Q: What surface of the target does this binder cover? The target is an S-adenosylmethionine-dependent methyltransferase from Staphylococcus, and the binder is a nanobody.

Target sequence: MEESVFQHIAHRYDNDPQIHLTGKIAGEMEARMSIPHRLLDYGCGTGLVGLRFADEADHIIFADAENEMLKIVQQKIKDLDLKHAETLHLNVVEDTLPTIQVDTIIMSLVMLHVPDTQTLLKQLFKLLEPGGQILIADFNHNENVSHPLIHSGFTQEEVKAQLEEAGFTDPAIHTFYQGEKIFMNQDASLFLAKANKS

Starting nanobody: EVQLVESGGGVVQPGGSLRLSCAASGFFFRLFILYWYRQAAGIERELIAAINTKGDTFYVDSVKGRFTISRDNSENTMYLQMNSLRAEDTGLYYCATVAEALVAFMEMYWGQGTLVTVSS

Structure prediction before any mutation:
């Protein structure tokens, strides 16, 4: 195992601008989140957002489609001696869904990477308990951003419509952060969407 | 240190084929989006093909059906198979990359380019 290579690459992923942005996301999620018991951080990356909730949730599942990201999170869980956290390799669009059930799903900066966001949301709905909540942070649509394999952000109307079509209720969406050069070197803003499962 | 080294460029007649390679080192290759760009004389670089970590591909219309991008994660190498080459395909071909998780935040890393000349 190349532990020192992992540590160096993990620090590059956790650079100062990234820590600032994920701090803003985590703060806004915390302000809007109902009390979580079993929390899924879907597309967790190196765990920066989900770890913010380690003291609040009874149990945390860090899910990502890349094992290399989960290795970084596993080391963080060990270093912090978190007894109530686990990792899960999961791509809800492509994999057979696990039998887990959670009351809270957070998803930070994931939708832009997923071509079929409607299927993504439909699958996440299945993992949520009745009475559960989903919180999504991502970029508002930005006409100055273009990339062939990621979305250029989302209009809040389309996010609301996709949440409703997936079965979520009471979607509430607002812009909470505006930053310079935060989206492919363009000035951009972030939305937070919250919705429930009845 | 991130390194990208292109190879496979050369001179070919119209209708011919070339296979470009981009050998990568210094990063977790399988976590990165990979790109081919080309630059004709006096023109800005243009994206021509891309492939993400799951193997999903993109092609601009001018190369669709003639070019195929692929990746071999076991060899840390990306390829561009170029068939039915035309004179307008002449240019410098660059590979480029960025971590998929960080594409919104970071600039791409670039290779030095390999020259493709299509002439009779």
């Amino acid at each position: 195992m190349e532990e020192s290579v992992f540590q160096h690459i993990a620090h590059r992923y956790d650079n100062d601008p990234q820590i600032h942005l994920t701090g803003k996301i985590a703060g806004e999620m915390e302000a809007r989140m109902s009390i979580p018991h079993r929390l899924l951080d879907y597309g967790c990356g190196t765990g920066l957002v989900g770890l913010r909730f380690a003291d609040e949730a009874d149990h945390i599942i860090f899910a990502d489609a890349e094992n290399e990201m989960l290795k970084i999170v596993q080391q963080k869980i060990k270093d912090l001696d978190l007894k109530h956290a686990e990792t899960l390799h999961l791509n809800v669009v492509e994999d057979t869904l696990p039998t887990i059930q959670v009351d809270t799903i957070i998803m930070s900066l994931v939708m832009l990477h997923v071509p079929d966001t409607q299927t993504l949301l439909k699958q996440l709905f299945k993992l949520l308990e009745p009475g559960g909540q989903i919180l999504i942070a991502d970029f508002n649509h930005n006409e100055n951003v273009s990339h062939p394999l990621i979305h250029s952000g989302f209009t809040q109307e389309e996010v609301k419509a996709q949440l409703e079509e997936a079965g979520f209720t009471d979607p509430a969406i607002h812009t909470f952060y505006q930053g310079e050069k935060i989206f492919m070197n363009q000035d951009a803003s972030l939305f937070l969407a919250k919705a429930n499962k009845s | 240190e991130v390194q990208l080294v292109e190879s496979g460029g050369g001179v070919v007649q119209p209708g011919g084929s070339l296979r470009l390679s981009c050998a990568a080192s210094g990063f977790f290759f399988r976590l990165f989006i990979l790109y081919w760009y080309r630059q004709a004389a006096g023109i800005e670089r243009e994206l021509i093909a891309a492939i993400n970590t799951k193997g999903d591909t993109f092609y601009v219309d001018s190369v669709k059906g003639r070019f195929t991008i692929s990746r071999d994660n076991s060899e840390n190498t990306m390829y561009l198979q170029m068939n039915s080459l035309r004179a307008e395909d002449t240019g410098l071909y660059y590979c480029a990359t960025v971590a998929e998780a960080l594409v919104a935040f970071m600039e791409m890393y670039w290779g030095q380019g390999t020259l493709v000349t299509v002439s009779s």

A: It covers a patch made mostly of helices and loops, mixing hydrophobic, polar and charged side chains. All structures and binding outcomes here are computed predictions, not experimental measurements. Numbering runs sequentially along each chain and follows no antibody scheme. Each variant is built on and compared with the best design so far, the incumbent.

Q: What is the net effect of the binder mutations Ala50Tyr, Leu102Asn and Val103Ile?

A: A net loss in predicted binding. The original residues rest against the target's Leu149, Tyr13 and Ile150, respectively. The variant has no reliable pose, so its contacts cannot explain the loss.

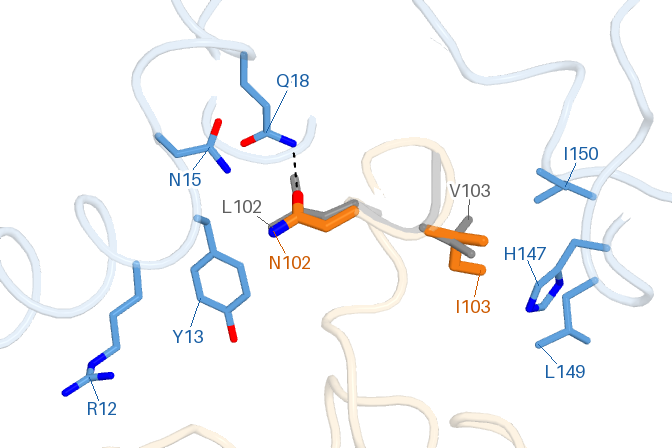
Val103Ile and Leu102Asn near target Tyr13 and Ile150, with old side chains gray, new ones orange and target residues blue. In every panel, a dashed line is a polar contact in that particular model; only those that persist from model to model count as bonds in the text.

Q: What's the verdict on Arg30Glu with Phe32Ile?

A: Unfavourable, with much weaker predicted binding. Binder Arg30 forms a salt bridge with target Glu66, while binder Phe32 grazes target Tyr13. The variant cannot be placed confidently, but a glutamate facing that acidic residue would plausibly be repelled.

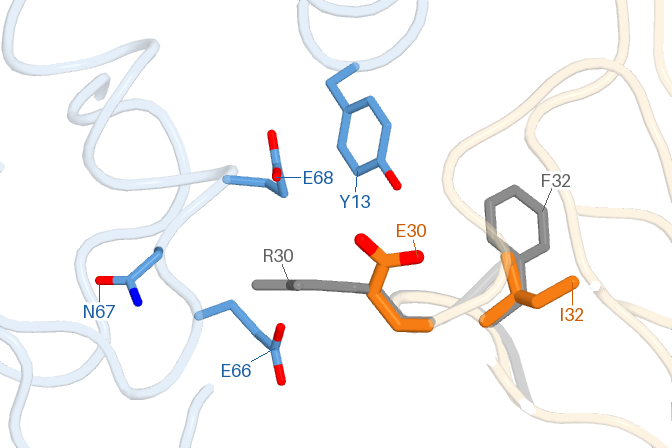
Arg30Glu and Phe32Ile laid onto the earlier pose, near target Tyr13, Glu66 and Glu68.

Q: Summarise the consequence of Asp56Arg with Ala104Ile.

A: Greatly enhanced binding is predicted, and this becomes the incumbent. In CDR2, Asp56 only brushes target Leu149, whereas arginine lies against both it and target Pro115. In CDR3, Ile104 keeps alanine's contacts with target Phe139 and Phe183 and its backbone hydrogen bond to target Met184. Isoleucine may fill that aromatic site better, though neither mutation is tested alone.

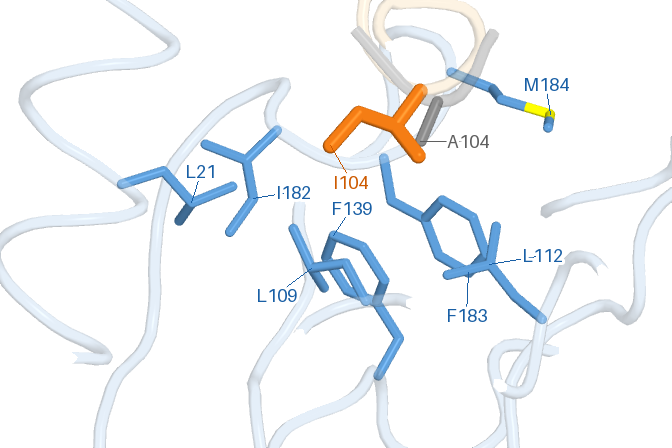
Ala104Ile among target Phe139, Phe183 and Met184.

Q: What happens to affinity with Arg30Ser, Lys54Gln and Phe58Tyr?

A: Predicted affinity rises, and all three carry forward. Ser30 largely gives up arginine's contact, now with target Glu68. Gln54 replaces a salt bridge to target Glu66 with a hydrogen bond, and binder Thr53 adds another. Tyr58 keeps a ring against target Pro148 and Leu149. Neutral donors appear sufficient for the acidic patch.

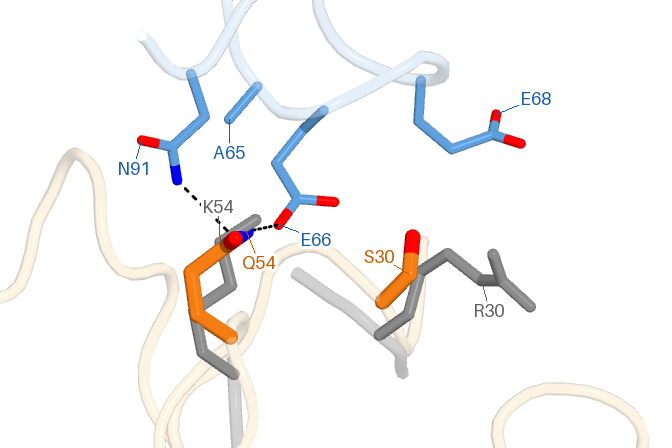
Lys54Gln and Arg30Ser near target Glu66 and Glu68.

Q: Is the Phe28Leu, Arg56His version a better binder than the incumbent?

A: No, they are predicted to be about on par, so the incumbent stays. Leu28 retains the target's Ile9 but loses its Met1 and Phe6. His56 retains the target's Pro115 but loses its Leu149. Those lost contacts seem dispensable in this combination.

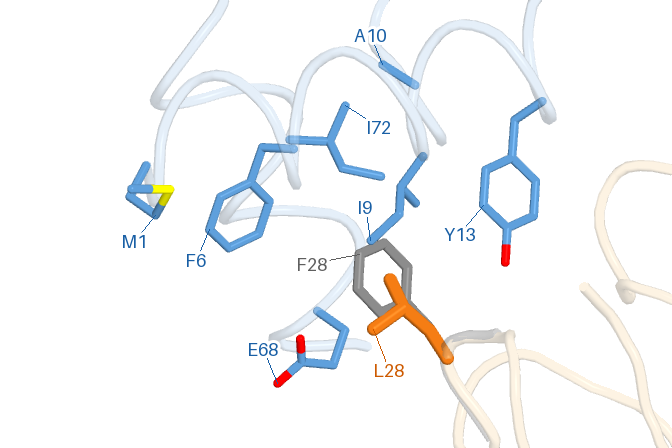
Phe28Leu beside target Met1, Phe6 and Ile9.

Q: What is the net effect of Leu31Lys, Tyr35Leu and Leu102Phe?

A: A large net loss in modelled binding. In CDR1, Leu31 nestles among target Tyr13, Glu66, Glu68 and Met69, and Tyr35 leans on and hydrogen-bonds to target His147. Binder Leu102 meets target Tyr13 and Gln18. With no dependable new pose, disruption of that packing is only an inference.

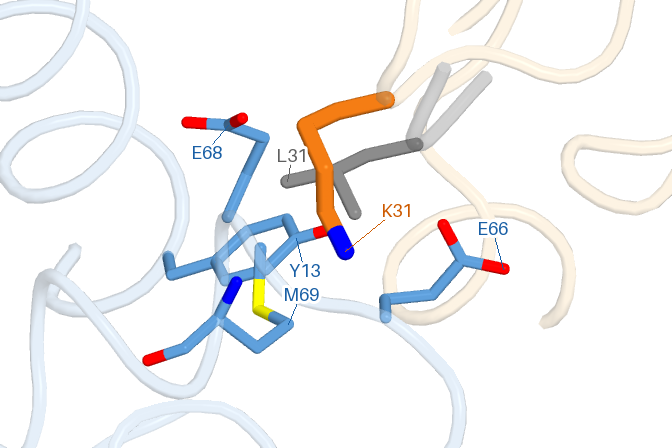
Leu31Lys among target Tyr13, Glu66, Glu68 and Met69.

Q: What's the verdict on Val103Ala, Phe105Gly and Met106Tyr?

A: Unfavourable: computed binding is far weaker. In the incumbent, this CDR3 stretch covers the target's Ile150, Met184, Pro17 and Gln18. Trimming two side chains probably removes useful hydrophobic surface, although the variant's placement is uncertain.

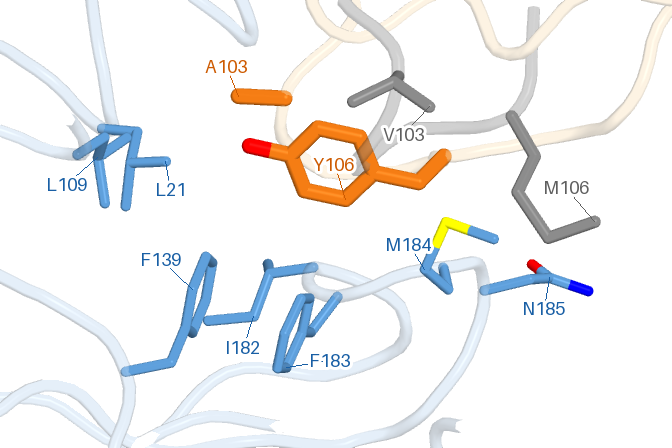
Met106Tyr and Val103Ala with target Phe139, Phe183 and Met184.

Q: Summarise the consequence of Tyr35Asn, Ala101Asn and Ile104Phe.

A: Reduced binding is predicted, and the pose shifts. Asn35 still hydrogen-bonds to target His147 but lacks the ring's packing. Asn101 loses alanine's backbone bond to target Gln18. Phe104 bonds there through its own backbone, leaving target Phe139, Phe183 and Met184, perhaps because it is too bulky for that site.

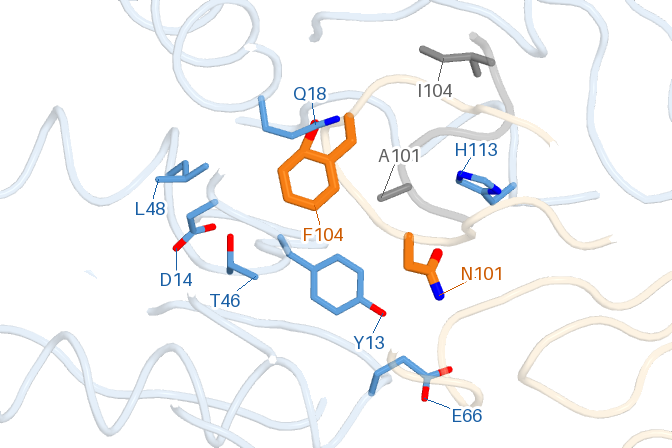
Ile104Phe and Ala101Asn near target Gln18 and Glu66, with the old binder laid onto the new pose.

Q: What happens to affinity with Ala101Gly and Phe105Leu?

A: Predicted affinity falls sharply. Gly101 loses the backbone hydrogen bond to target Gln18. Binder Phe105 lies against target Pro17 and Gln18, whereas leucine only skims the target's Pro17 and Lys181. A more flexible loop and the missing ring could both contribute.

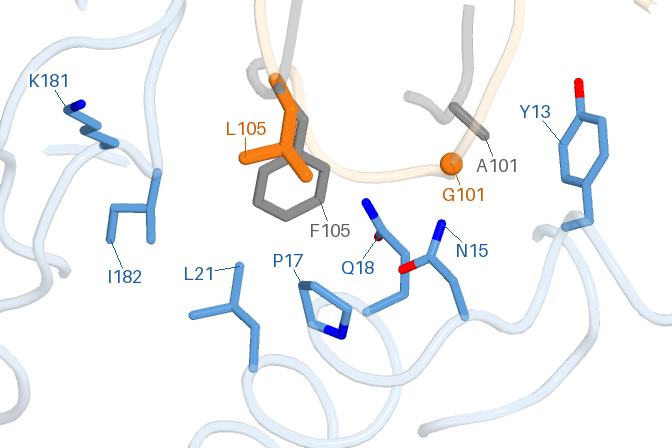
Phe105Leu and Ala101Gly near target Pro17, Gln18 and Lys181.

Q: Does Thr57Asn with Phe105Ile make a better binder?

A: No, a poorer one in the predictions. Either residue at binder position 57 makes only glancing contact with target Leu149. Ile105 loses the ring's hold on target Pro17 and Gln18 and finds no lasting partner, making it the likelier cause.

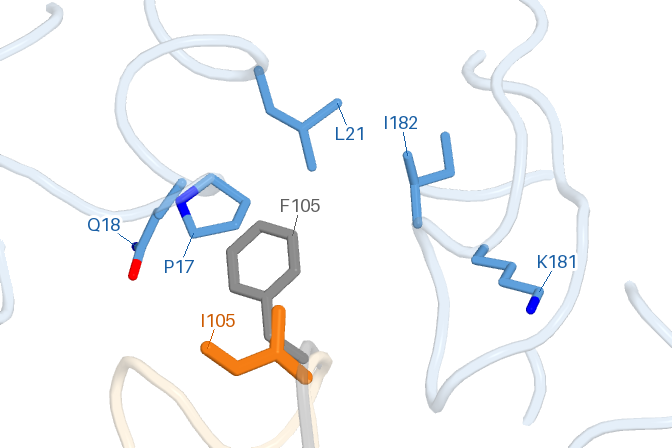
Phe105Ile near target Pro17 and Gln18.

Q: What is the net effect of Phe28Ile, Ala101Leu and Met108Leu?

A: A net gain in predicted binding, giving a new incumbent. Ile28 keeps target Ile9 and trades the target's Met1 and Phe6 for its Glu68. Leu101 exchanges the backbone bond to target Gln18 for hydrophobic contact with target Met69, a plausible source of the gain. Binder position 108 has no stable target contact before or after. Elsewhere, binder Tyr109 gains a hydrogen bond to target Arg12, although binder Glu100 comes near the like-charged target Glu66.

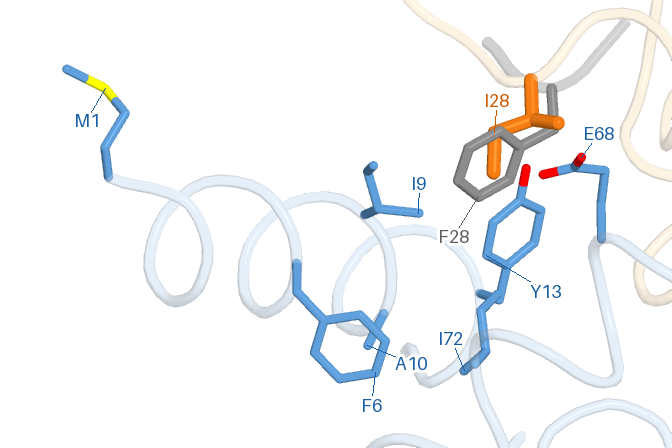
Phe28Ile with target Phe6, Ile9 and Glu68.

Q: What's the verdict on Gly26Ala, Phe27Tyr and Phe105Asn?

A: Unfavourable, with weaker binding expected. Tyr27 sits more firmly on target Arg12 than phenylalanine does, but Ala26 loses the backbone hydrogen bond to that arginine. Asn105 leaves target Pro17 and Gln18 and scarcely reaches target Asn185, again suggesting that the ring matters.

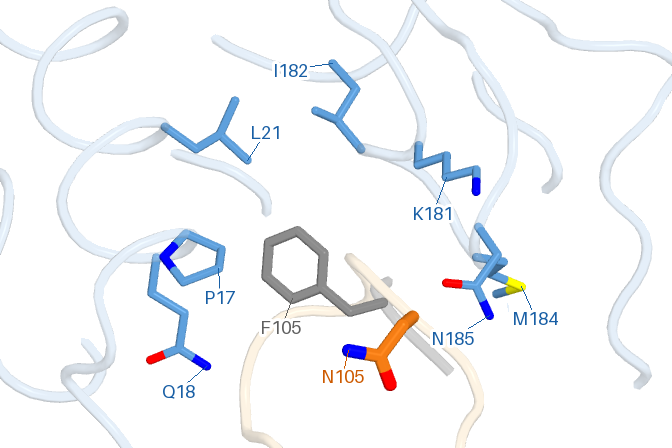
Phe105Asn near target Pro17, Gln18 and Asn185.

Q: Summarise the consequence of Ser30Arg, Arg56Asn and Leu102Tyr.

A: Modelled binding is reduced. Arg30 turns a light contact with target Glu66 into a salt bridge, and Tyr102 swaps target Gln18 for hydrogen bonds to target Arg12, Tyr13 and Asn15. However, Asn56 loses arginine's packing on target Pro115 and Leu149 and its bond to the latter's backbone, while binder Leu31 leaves target Tyr13. Such losses may outweigh the new polar contacts.

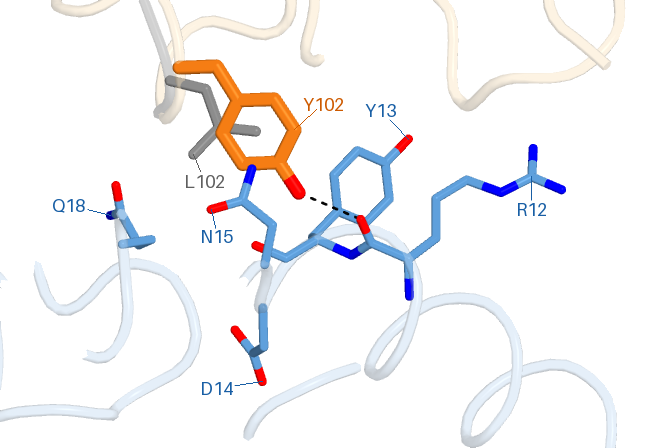
Leu102Tyr beside target Arg12, Tyr13 and Asn15.

Q: What happens to affinity with Tyr35Thr and Tyr109Phe?

A: Computed affinity falls steeply. Thr35 preserves the hydrogen bond to target His147 but not the packing. Phe109, lacking a hydroxyl, loses the bond to target Arg12. The ring may matter at one position and the hydroxyl at the other, but their shares cannot be separated.

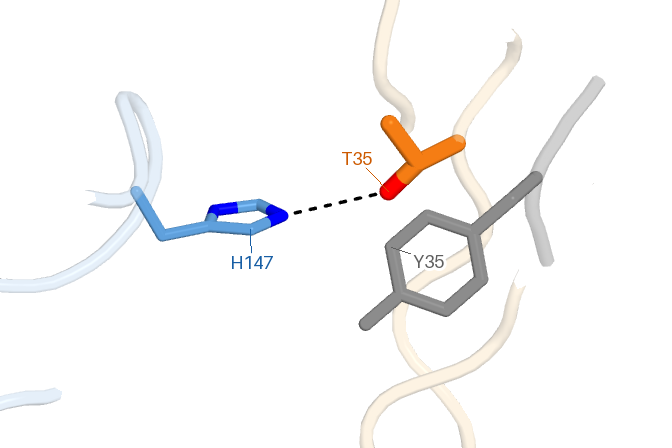
Tyr35Thr beside target His147.

Q: Is the Ala99Val, Leu101Pro, Ile104Leu version a better binder?

A: No, it is predicted to be far poorer. All three positions keep their target partners: Tyr13, Met69 and the site around Phe139, respectively. The contacts therefore do not explain the drop. Proline may strain the loop, or leucine may fit differently from isoleucine.

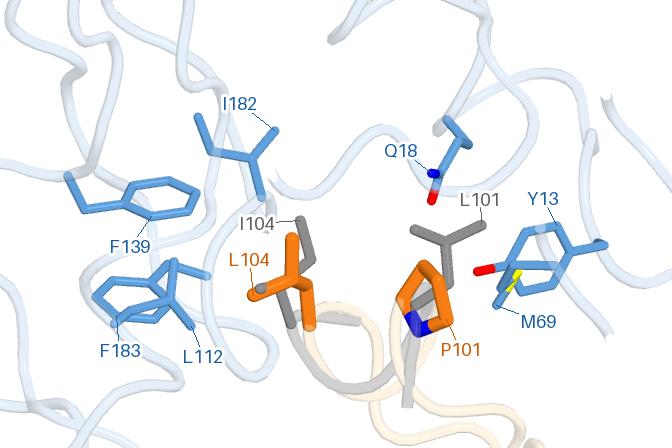
Ile104Leu and Leu101Pro with target Met69, Phe139 and Phe183.

Q: Which design ranks best overall?

A: The one carrying Phe28Ile, Arg30Ser, Lys54Gln, Asp56Arg, Phe58Tyr, Ala101Leu, Ala104Ile and Met108Leu. Its predicted binding is far better than the start's, and its interface is modelled with confidence.

Its sequence: EVQLVESGGGVVQPGGSLRLSCAASGFIFSLFILYWYRQAAGIERELIAAINTQGRTYYVDSVKGRFTISRDNSENTMYLQMNSLRAEDTGLYYCATVAELLVIFMELYWGQGTLVTVSS

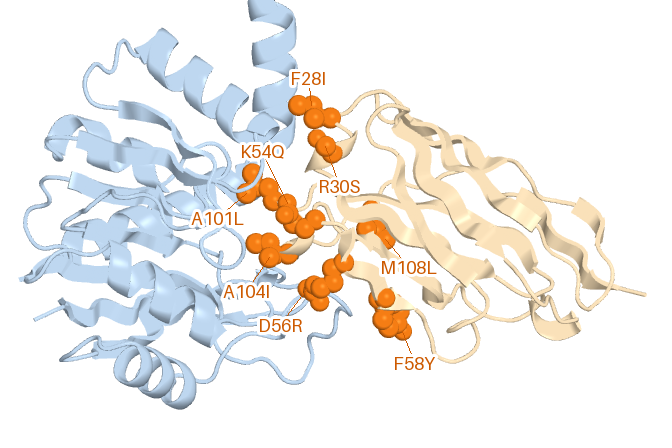
The whole final complex, with the target pale blue, the binder pale orange and side chains that differ from the start as orange spheres.

Q: What does this target want from a binder?

A: The predictions favour a largely hydrophobic CDR3: Leu101 on target Met69, Ile104 against target Phe139 and Phe183 with its backbone bonded to target Met184, and Phe105 over target Pro17 and Gln18. In CDR1, they favour Leu31 against target Tyr13 and Met69, and Tyr35 offering target His147 both a ring and a hydrogen bond.

Around these, they favour neutral donors at binder positions 53 and 54 for target Glu66, a long or ring-bearing side chain at 56 for target Pro115, an aromatic at 58 for target Pro148 and Leu149, and tyrosine at 109 for target Arg12. Binder position 28 accepts several hydrophobic residues.

In the binder, they disfavour removing the rings at 35 or 105, placing an acid at 30, replacing Leu102, putting glycine, asparagine or proline at 101, and using leucine or phenylalanine at 104. Because every variant combines mutations, each single-position preference remains an inference.